Q: What surface does the binder cover?

A: A mostly helical face of a LysR-family regulatory helix-turn-helix protein from Stigmatella, possibly a single domain of it. The binder is a nanobody. Structures and binding changes here all come from computer predictions, not laboratory measurements.

Q: These are the sequences, each numbered sequentially along its chain.

Target: MDLSAFTVVAAEGSFTRAAIKLGMSQSALSHAMKALEQRLGVRLLSRTTRSVAATEAGEELLKTLRPAFEGIDAGLAQLGRRSASP

Starting nanobody: QVQLVESGGGLVQPGGSLRLSCAASRSISPTSLVGWYRQAPGKERESVASHEIFGPPAYADSVKGRFTISRDNAKNTVYLQMNSLKPEDTAVYYCTTQRLSTGEESWGQGTQVTVSS

This is the structural model for those sequences.
């Protein structure tokens, strides 16, 4: 949830748009991202005026997360093929 | 790239039920964010339900306890079970997906749901 939510926030560049896609209130999403940053001990998102962007640390994490989501997709698809007989 | 086609809409009386289906032209990646939006005449499109594998489904307050989102990956299909329907649920309902690894987003053309006596 938190890492996928971070990925959506970074892709949208907006807490409002990301919150809508995730089915969360904007305030709940903002608090969840702050809690994530606190747990990791690093700022992942930078807020200016009405926009949001990944920090350098956030971009570095995305370089890991995006391939990780692809790997998870591949692994789960393989499990689905086992349970879904042709 | 992924094409989505909604079906299952129609006219139903208040208190009734409908099950919307969203058929994808290709498999929807398991970690994709899937969702349903609706747009009533003269209103902005609003999120109704969404789900991703890393957490529980999320619902708009107006539909909690009445609507259930689900998916069947073997059939490449996302569902919205709509119970205890009310006139204010009348809208065009759209299915969406977003691939987390790329950000790629897909939308269907919509299916009309009308709740009227």
């Amino acid at each position: 949830m938190d890492l996928s939510a971070f990925t959506v926030v970074a892709a949208e560049g907006s807490f409002t748009r990301a919150a809508i896609k995730l089915g969360m209130s904007q305030s709940a999403l903002s608090h969840a991202m702050k809690a994530l940053e606190q747990r990791l001990g690093v700022r992942l998102l930078s807020r200016t005026t009405r926009s949001v962007a990944a920090t350098e640390a956030g971009e570095e994490l995305l370089k890991t997360l995006r391939p990780a989501f692809e790997g998870i997709d591949a692994g789960l698809a393989q499990l689905g093929r086992r349970s879904a007989s042709p | 790239q992924v094409q989505l086609v909604e079906s299952g809409g129609g006219l139903v009386q208040p208190g009734g039920s409908l099950r919307l289906s969203c058929a994808a032209s290709r498999s929807i990646s398991p970690t994709s964010l899937v969702g349903w939006y609706r747009q009533a005449p003269g209103k902005e499109r609003e999120s109704v339900a969404s789900h991703e594998i890393f957490g529980p489904p999320a619902y708009a307050d107006s539909v909690k306890g009445r609507f259930t989102i689900s998916r069947d990956n073997a059939k490449n299909t996302v569902y919205l079970q709509m119970n205890s329907l009310k006139p204010e649920d009348t809208a065009v309902y759209y299915c969406t997906t977003q691939r987390l690894s790329t950000g790629e987003e897909s939308w269907g053309q919509g299916t009309q749901v009308t709740v009227s006596s």

Where do they meet?

A: In CDR1, S29 and T31 hydrogen-bond to target D73, with P30 packed alongside. In CDR2, F54 rests on target S4, F69 and I72. CDR3 reaches target K21, F69 and E70. Each trial is compared with the best design so far.

Q: What is the expected affinity change for S50N/G103R?

A: A large predicted decrease, so neither is kept. S50 in CDR2 hydrogen-bonds to the backbone of target L22, while G103 in CDR3 has no steady partner. The variant has no reliable placement on the target, so contacts cannot explain the drop.

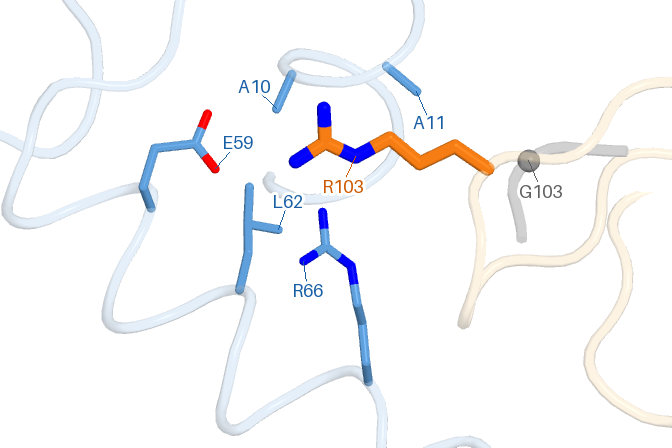
G103R near target A11, E59 and L62, with the old side chain gray, the new one orange and target residues blue. These views use one predicted model apiece and draw its polar contacts as dashes; the text follows the consensus of the predictions, so the two can differ.

Q: Assess whether G55R/Q98L/G103R damages binding.

A: It doesn't; predicted binding improves greatly, and this becomes the best design so far. In CDR3, L98 trades glutamine's hydrogen bond to target K21 for packing on V8 and A11. Both glycines lack steady contacts, whereas R55 in CDR2 lies against target L22 and R103 against T7, A11 and L62. Arginine's long carbon stem can cover nonpolar surface, and the added coverage plausibly outweighs losing R99's salt bridge to target E70.

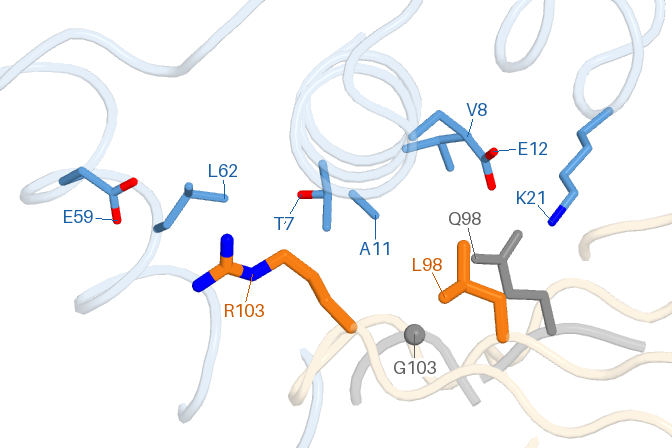
Q98L and G103R beside target T7, V8, A11, K21 and L62.

Q: Suppose someone swaps in L33F/F54I/A58L. Is that an upgrade?

A: No, a major predicted downgrade. L33 in CDR1 packs against target V8 and K21, F54 meets S4 and F69, and A58 in CDR2 only grazes L22 and G23. All three replacements are hydrophobic but differently shaped. Without a dependable pose, the cause stays unclear.

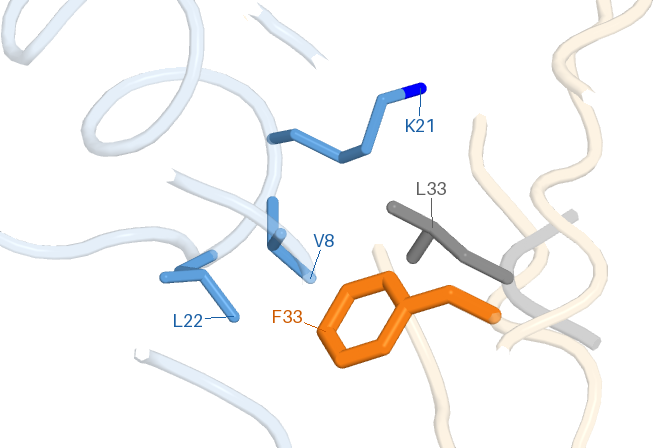
L33F near target V8, K21 and L22.

Q: Is binding gained or reduced with S50A/F54M?

A: Sharply reduced, in the prediction. Alanine lacks the hydroxyl that S50 now offers to the backbone of target K21, and hardly reaches that residue. Flexible M54 finds no steady contact where the phenylalanine ring meets target S4 and F69. Either loss could matter.

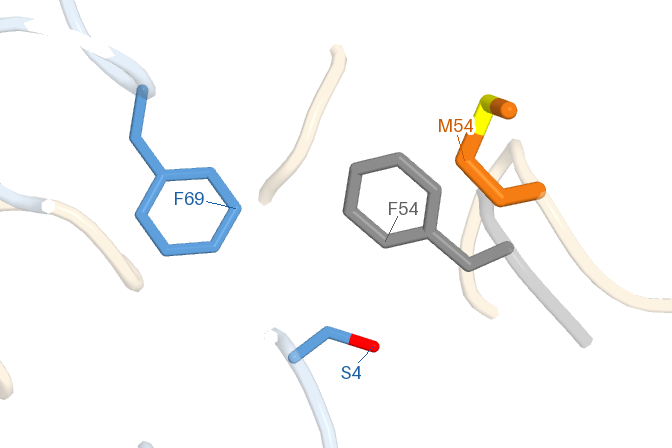
F54M beside target S4 and F69.

Q: Can you tell me how binding shifts, if at all, with L33I/S50N?

A: It is predicted to shift upward, and both mutations are carried forward. I33 keeps leucine's contacts with target V8 and K21. N50 gives up serine's backbone hydrogen bond but stays against K21, which gains a hydrogen bond from framework Y37. That may help, although F54 loses target F69. S50N and G103R now coexist in an improved design, so the first trial's result seems to depend on context.

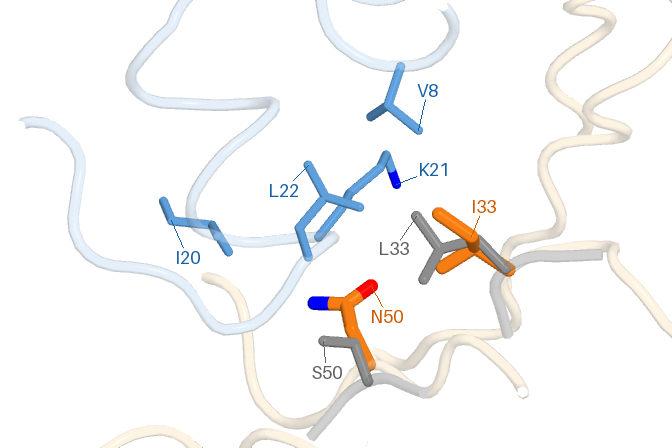
L33I and S50N around target V8, K21 and L22.

Q: What affinity change is expected for N50I/R55F?

A: A steep computed decrease. I50 moves from target K21 to G23, and F55 sits on M1 instead of arginine's partners L22 and M24. I33 loses its packing and Y37 its bond to target K21, suggesting that these greasier side chains reseat the binder less favorably.

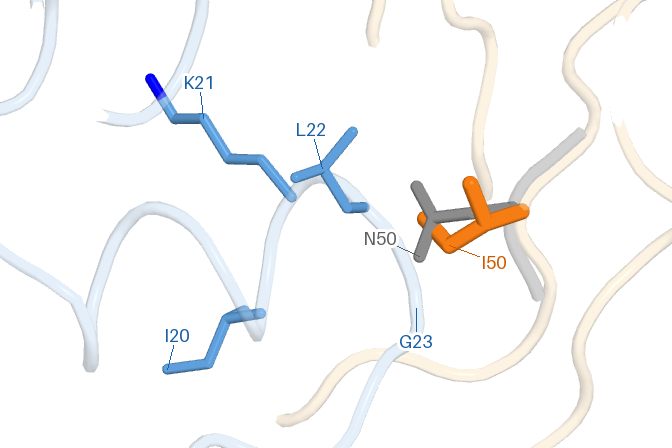
N50I near target K21, L22 and G23, with the old binder laid onto the new pose.

Q: Does E52S/L100M damage binding?

A: It doesn't; modelled binding improves, making this the best design so far. S52 in CDR2 gives up glutamate's hydrogen bond to target S4. In CDR3, L100 packs only on target F69, while the longer, more flexible M100 spans S4, T7, V8 and F69. T31 and F54 also pick up target F69, and R55 bonds to the L22 backbone. Better filling between the helices is a plausible reason, though the two mutations are not separated.

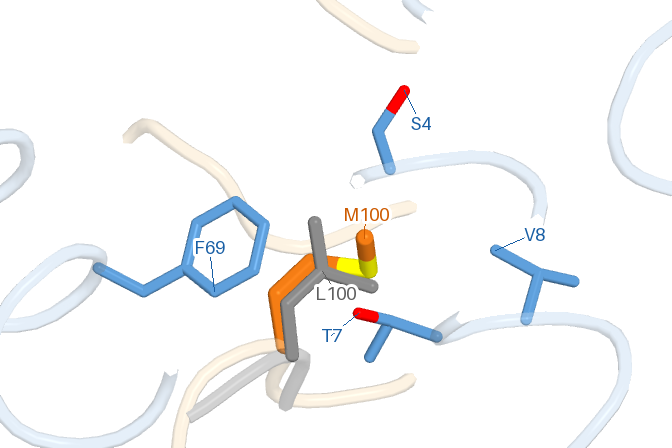
L100M among target S4, T7, V8 and F69.

Q: Would P30G/S32Y/E105Q be an upgrade?

A: No, a predicted downgrade. Glycine surrenders most of proline's packing on target D73 and L76, and Y32, replacing a serine with no steady contact, merely brushes D73. Neighboring S29 also loses its hydrogen bond there. In CDR3, Q105 replaces a like-charge encounter with target E12 by a hydrogen bond, but forfeits the K21 salt bridge. A looser CDR1 and the lost charge pair could both contribute.

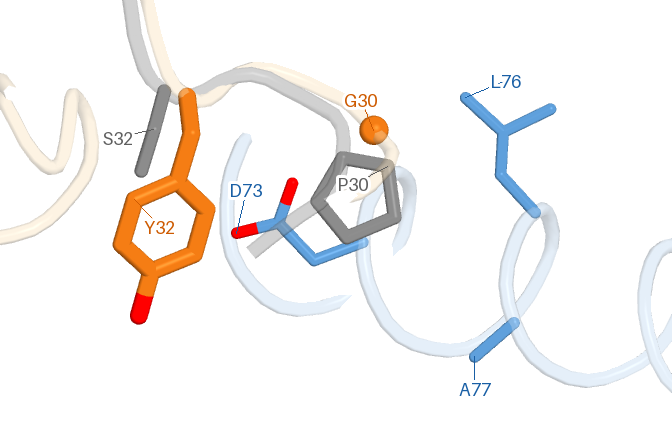
P30G and S32Y by target D73, L76 and A77.

Q: Is binding gained or reduced with F54N/T96I?

A: The prediction has it reduced. Small, polar N54 holds neither of the ring's partners, target S4 and F69. Position 96 in CDR3 only skims target K21 with either side chain, so the missing ring is the likelier cause.

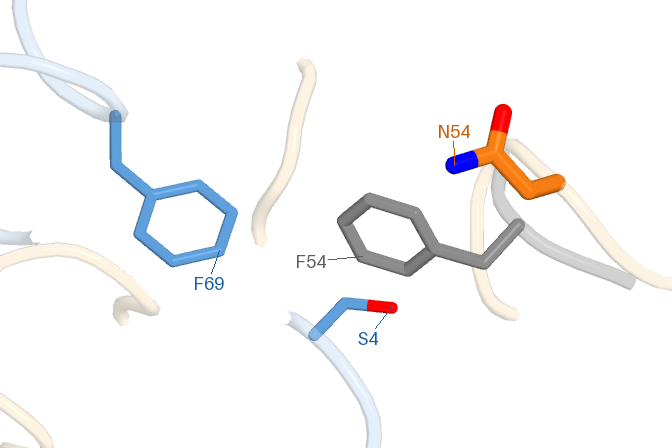
F54N near target S4 and F69.

Q: How does binding shift, if at all, with L98F/R103K?

A: Downward, by prediction. The bulkier F98 keeps target A11 and K21 but loses V8. K103 retains only A11 of arginine's partners T7, A11 and L62, and puts its positive charge near target R66. Preserving hydrophobicity and charge apparently does not preserve the fit.

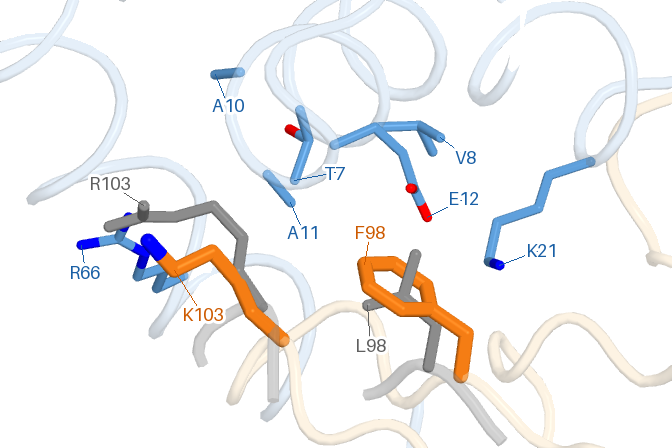
L98F and R103K beside target T7, V8, A11, K21 and R66.

Q: What is the expected affinity change for S29A/S101N?

A: A large predicted decrease. Without its hydroxyl, A29 cannot make serine's hydrogen bond to target D73. In CDR3, N101 keeps serine's contact with target R66 and adds packing on T7 and hydrogen bonds to L62 and R66. However, L98 comes off target V8 and A11, and R103 off T7. The new contacts may come at the expense of more useful ones.

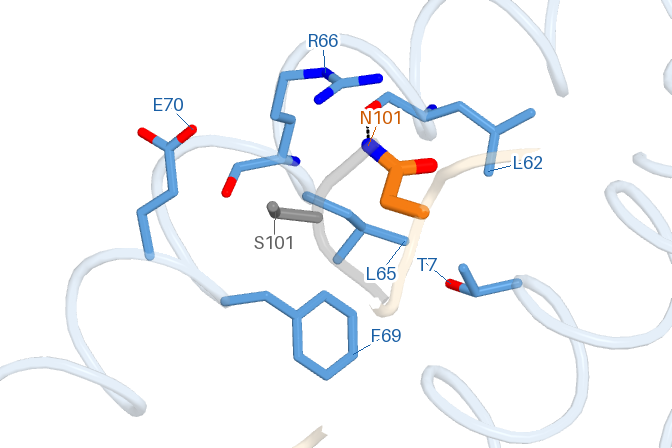
S101N among target T7, L62 and R66.

Q: Assess whether N50R/F54I damages binding.

A: It does; computed binding suffers badly. R50 still lies against target K21, but now brings two positive charges together. I54 keeps target S4 and loses F69, and L98 loses K21. Repulsion and reduced packing are both reasonable suspects.

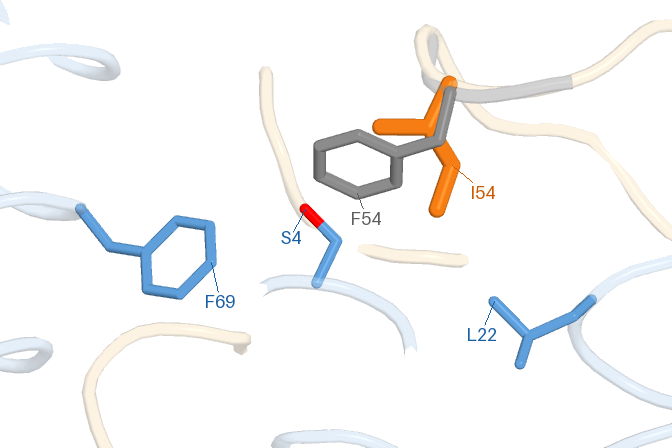
F54I near target S4, L22 and F69.

Q: Suppose someone swaps in S29N/T31R/R55H. Is that an upgrade?

A: No, a severe predicted downgrade, with no trustworthy pose to explain it. The mutations remove both CDR1 hydroxyls that bond to target D73, along with the arginine that bonds to the L22 and G23 backbone. Arginine at 31 could in principle pair with D73, but it is far larger than the threonine nestled against target F69 and I72.

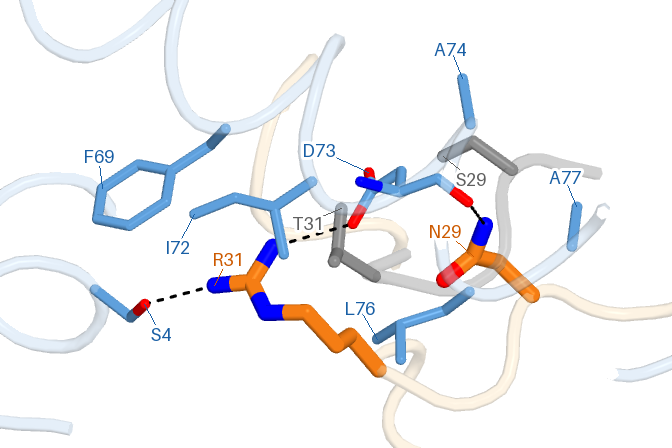
S29N and T31R near target F69, I72, D73 and L76.

Q: Is binding gained or reduced with R55K/T96I/S101D?

A: Greatly reduced, as modelled. K55 keeps target M24 but loses L22 and the backbone hydrogen bonds that arginine's broad guanidinium group can supply. D101 still touches target R66, yet places a negative charge near E70 and D73. I96 remains marginal, so positions 55 and 101 are the likelier causes.

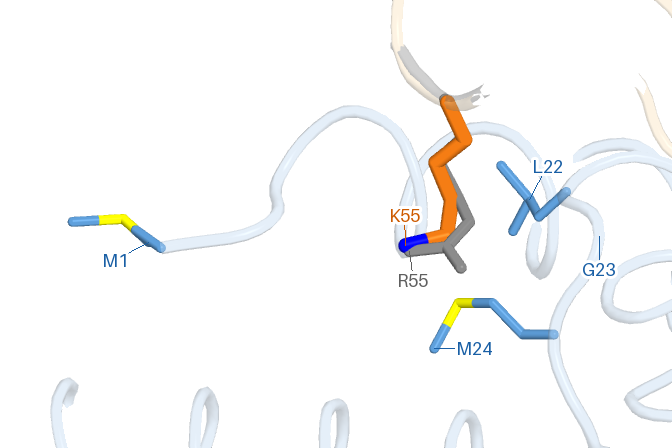
R55K beside target L22, G23 and M24.

Q: Can you tell me how binding shifts with N50S/M100L/R103G?

A: It is predicted to shift downward. All three restore starting residues. S50 regains its bond to the backbone of target K21, but L100 misses S4 and V8, and G103 has no side chain to cover T7, A11 and L62. Thinner CDR3 packing probably outweighs the recovered bond.

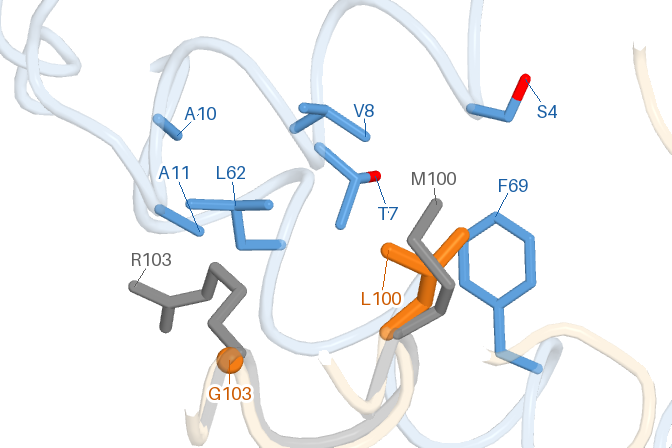
M100L and R103G near target S4, T7, V8, A11, L62 and F69.

Q: What affinity change is expected for N50P/S101I?

A: A large computed decrease. N50 lies against target K21 and S101 against R66. Proline could distort the strand at 50, and isoleucine could crowd 101, but the variant's placement is too uncertain to support either explanation.

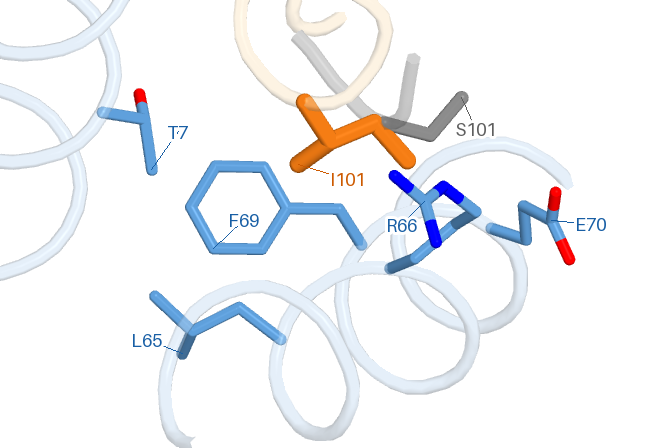
S101I near target T7, R66, F69 and E70.

Q: Does P30A/M100L damage binding?

A: It does; predicted binding suffers. A30 keeps target L76 and swaps proline's packing on D73 for a hydrogen bond through its own backbone. L100 touches target S4, T7 and F69 but not V8, and F54 loses F69. Leucine again misses V8, supporting a preference for methionine, though losing proline's rigidity may also count.

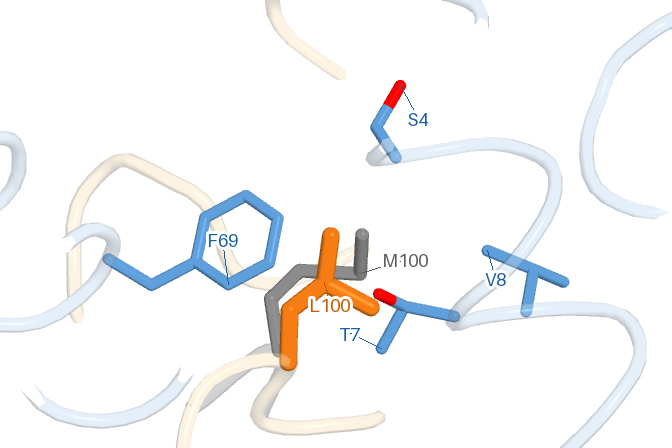
M100L among target S4, T7, V8 and F69.

Q: Which design comes out best overall?

A: The one carrying L33I/S50N/E52S/G55R/Q98L/L100M/G103R. It is predicted to bind far better than the start, with a confidently modelled interface.

Final nanobody: QVQLVESGGGLVQPGGSLRLSCAASRSISPTSIVGWYRQAPGKERESVANHSIFRPPAYADSVKGRFTISRDNAKNTVYLQMNSLKPEDTAVYYCTTLRMSTREESWGQGTQVTVSS

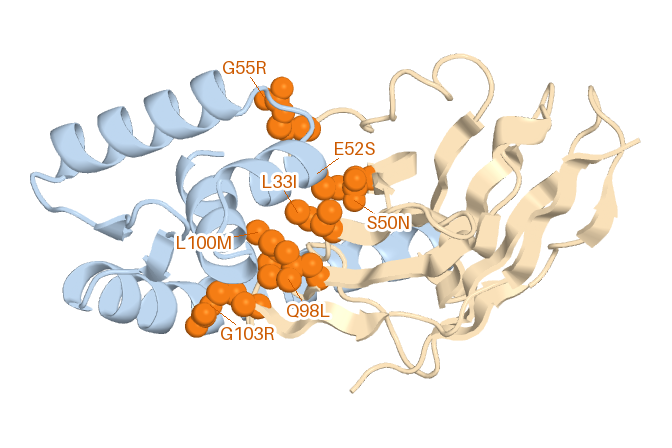
The whole final complex, with the target pale blue, the binder pale orange and side chains that differ from the start as orange spheres.

Q: What does this target want from a binder?

A: Every trial combines mutations, so individual preferences are inferences. The predictions favor nonpolar coverage of target T7, V8, A11, L62 and F69, supplied by leucine at 98, methionine at 100 and arginine's long side chain at 103. They also favor an aromatic ring at 54 against target S4 and F69, since every variant replacing it fares worse.

Around that core, they favor small hydroxyl residues at 29 and 31 for target D73, with proline between them, and arginine at 55 for the L22 to M24 stretch. Target K21 is met by Y37, a modest polar residue at 50 and glutamate at 105. Position 101 does best as a small, neutral serine.

The predictions argue against extra bulk at 98, lysine as a stand-in for arginine at 55 or 103, a positive charge at 50 beside target K21, and a negative charge at 101 near target E70 and D73.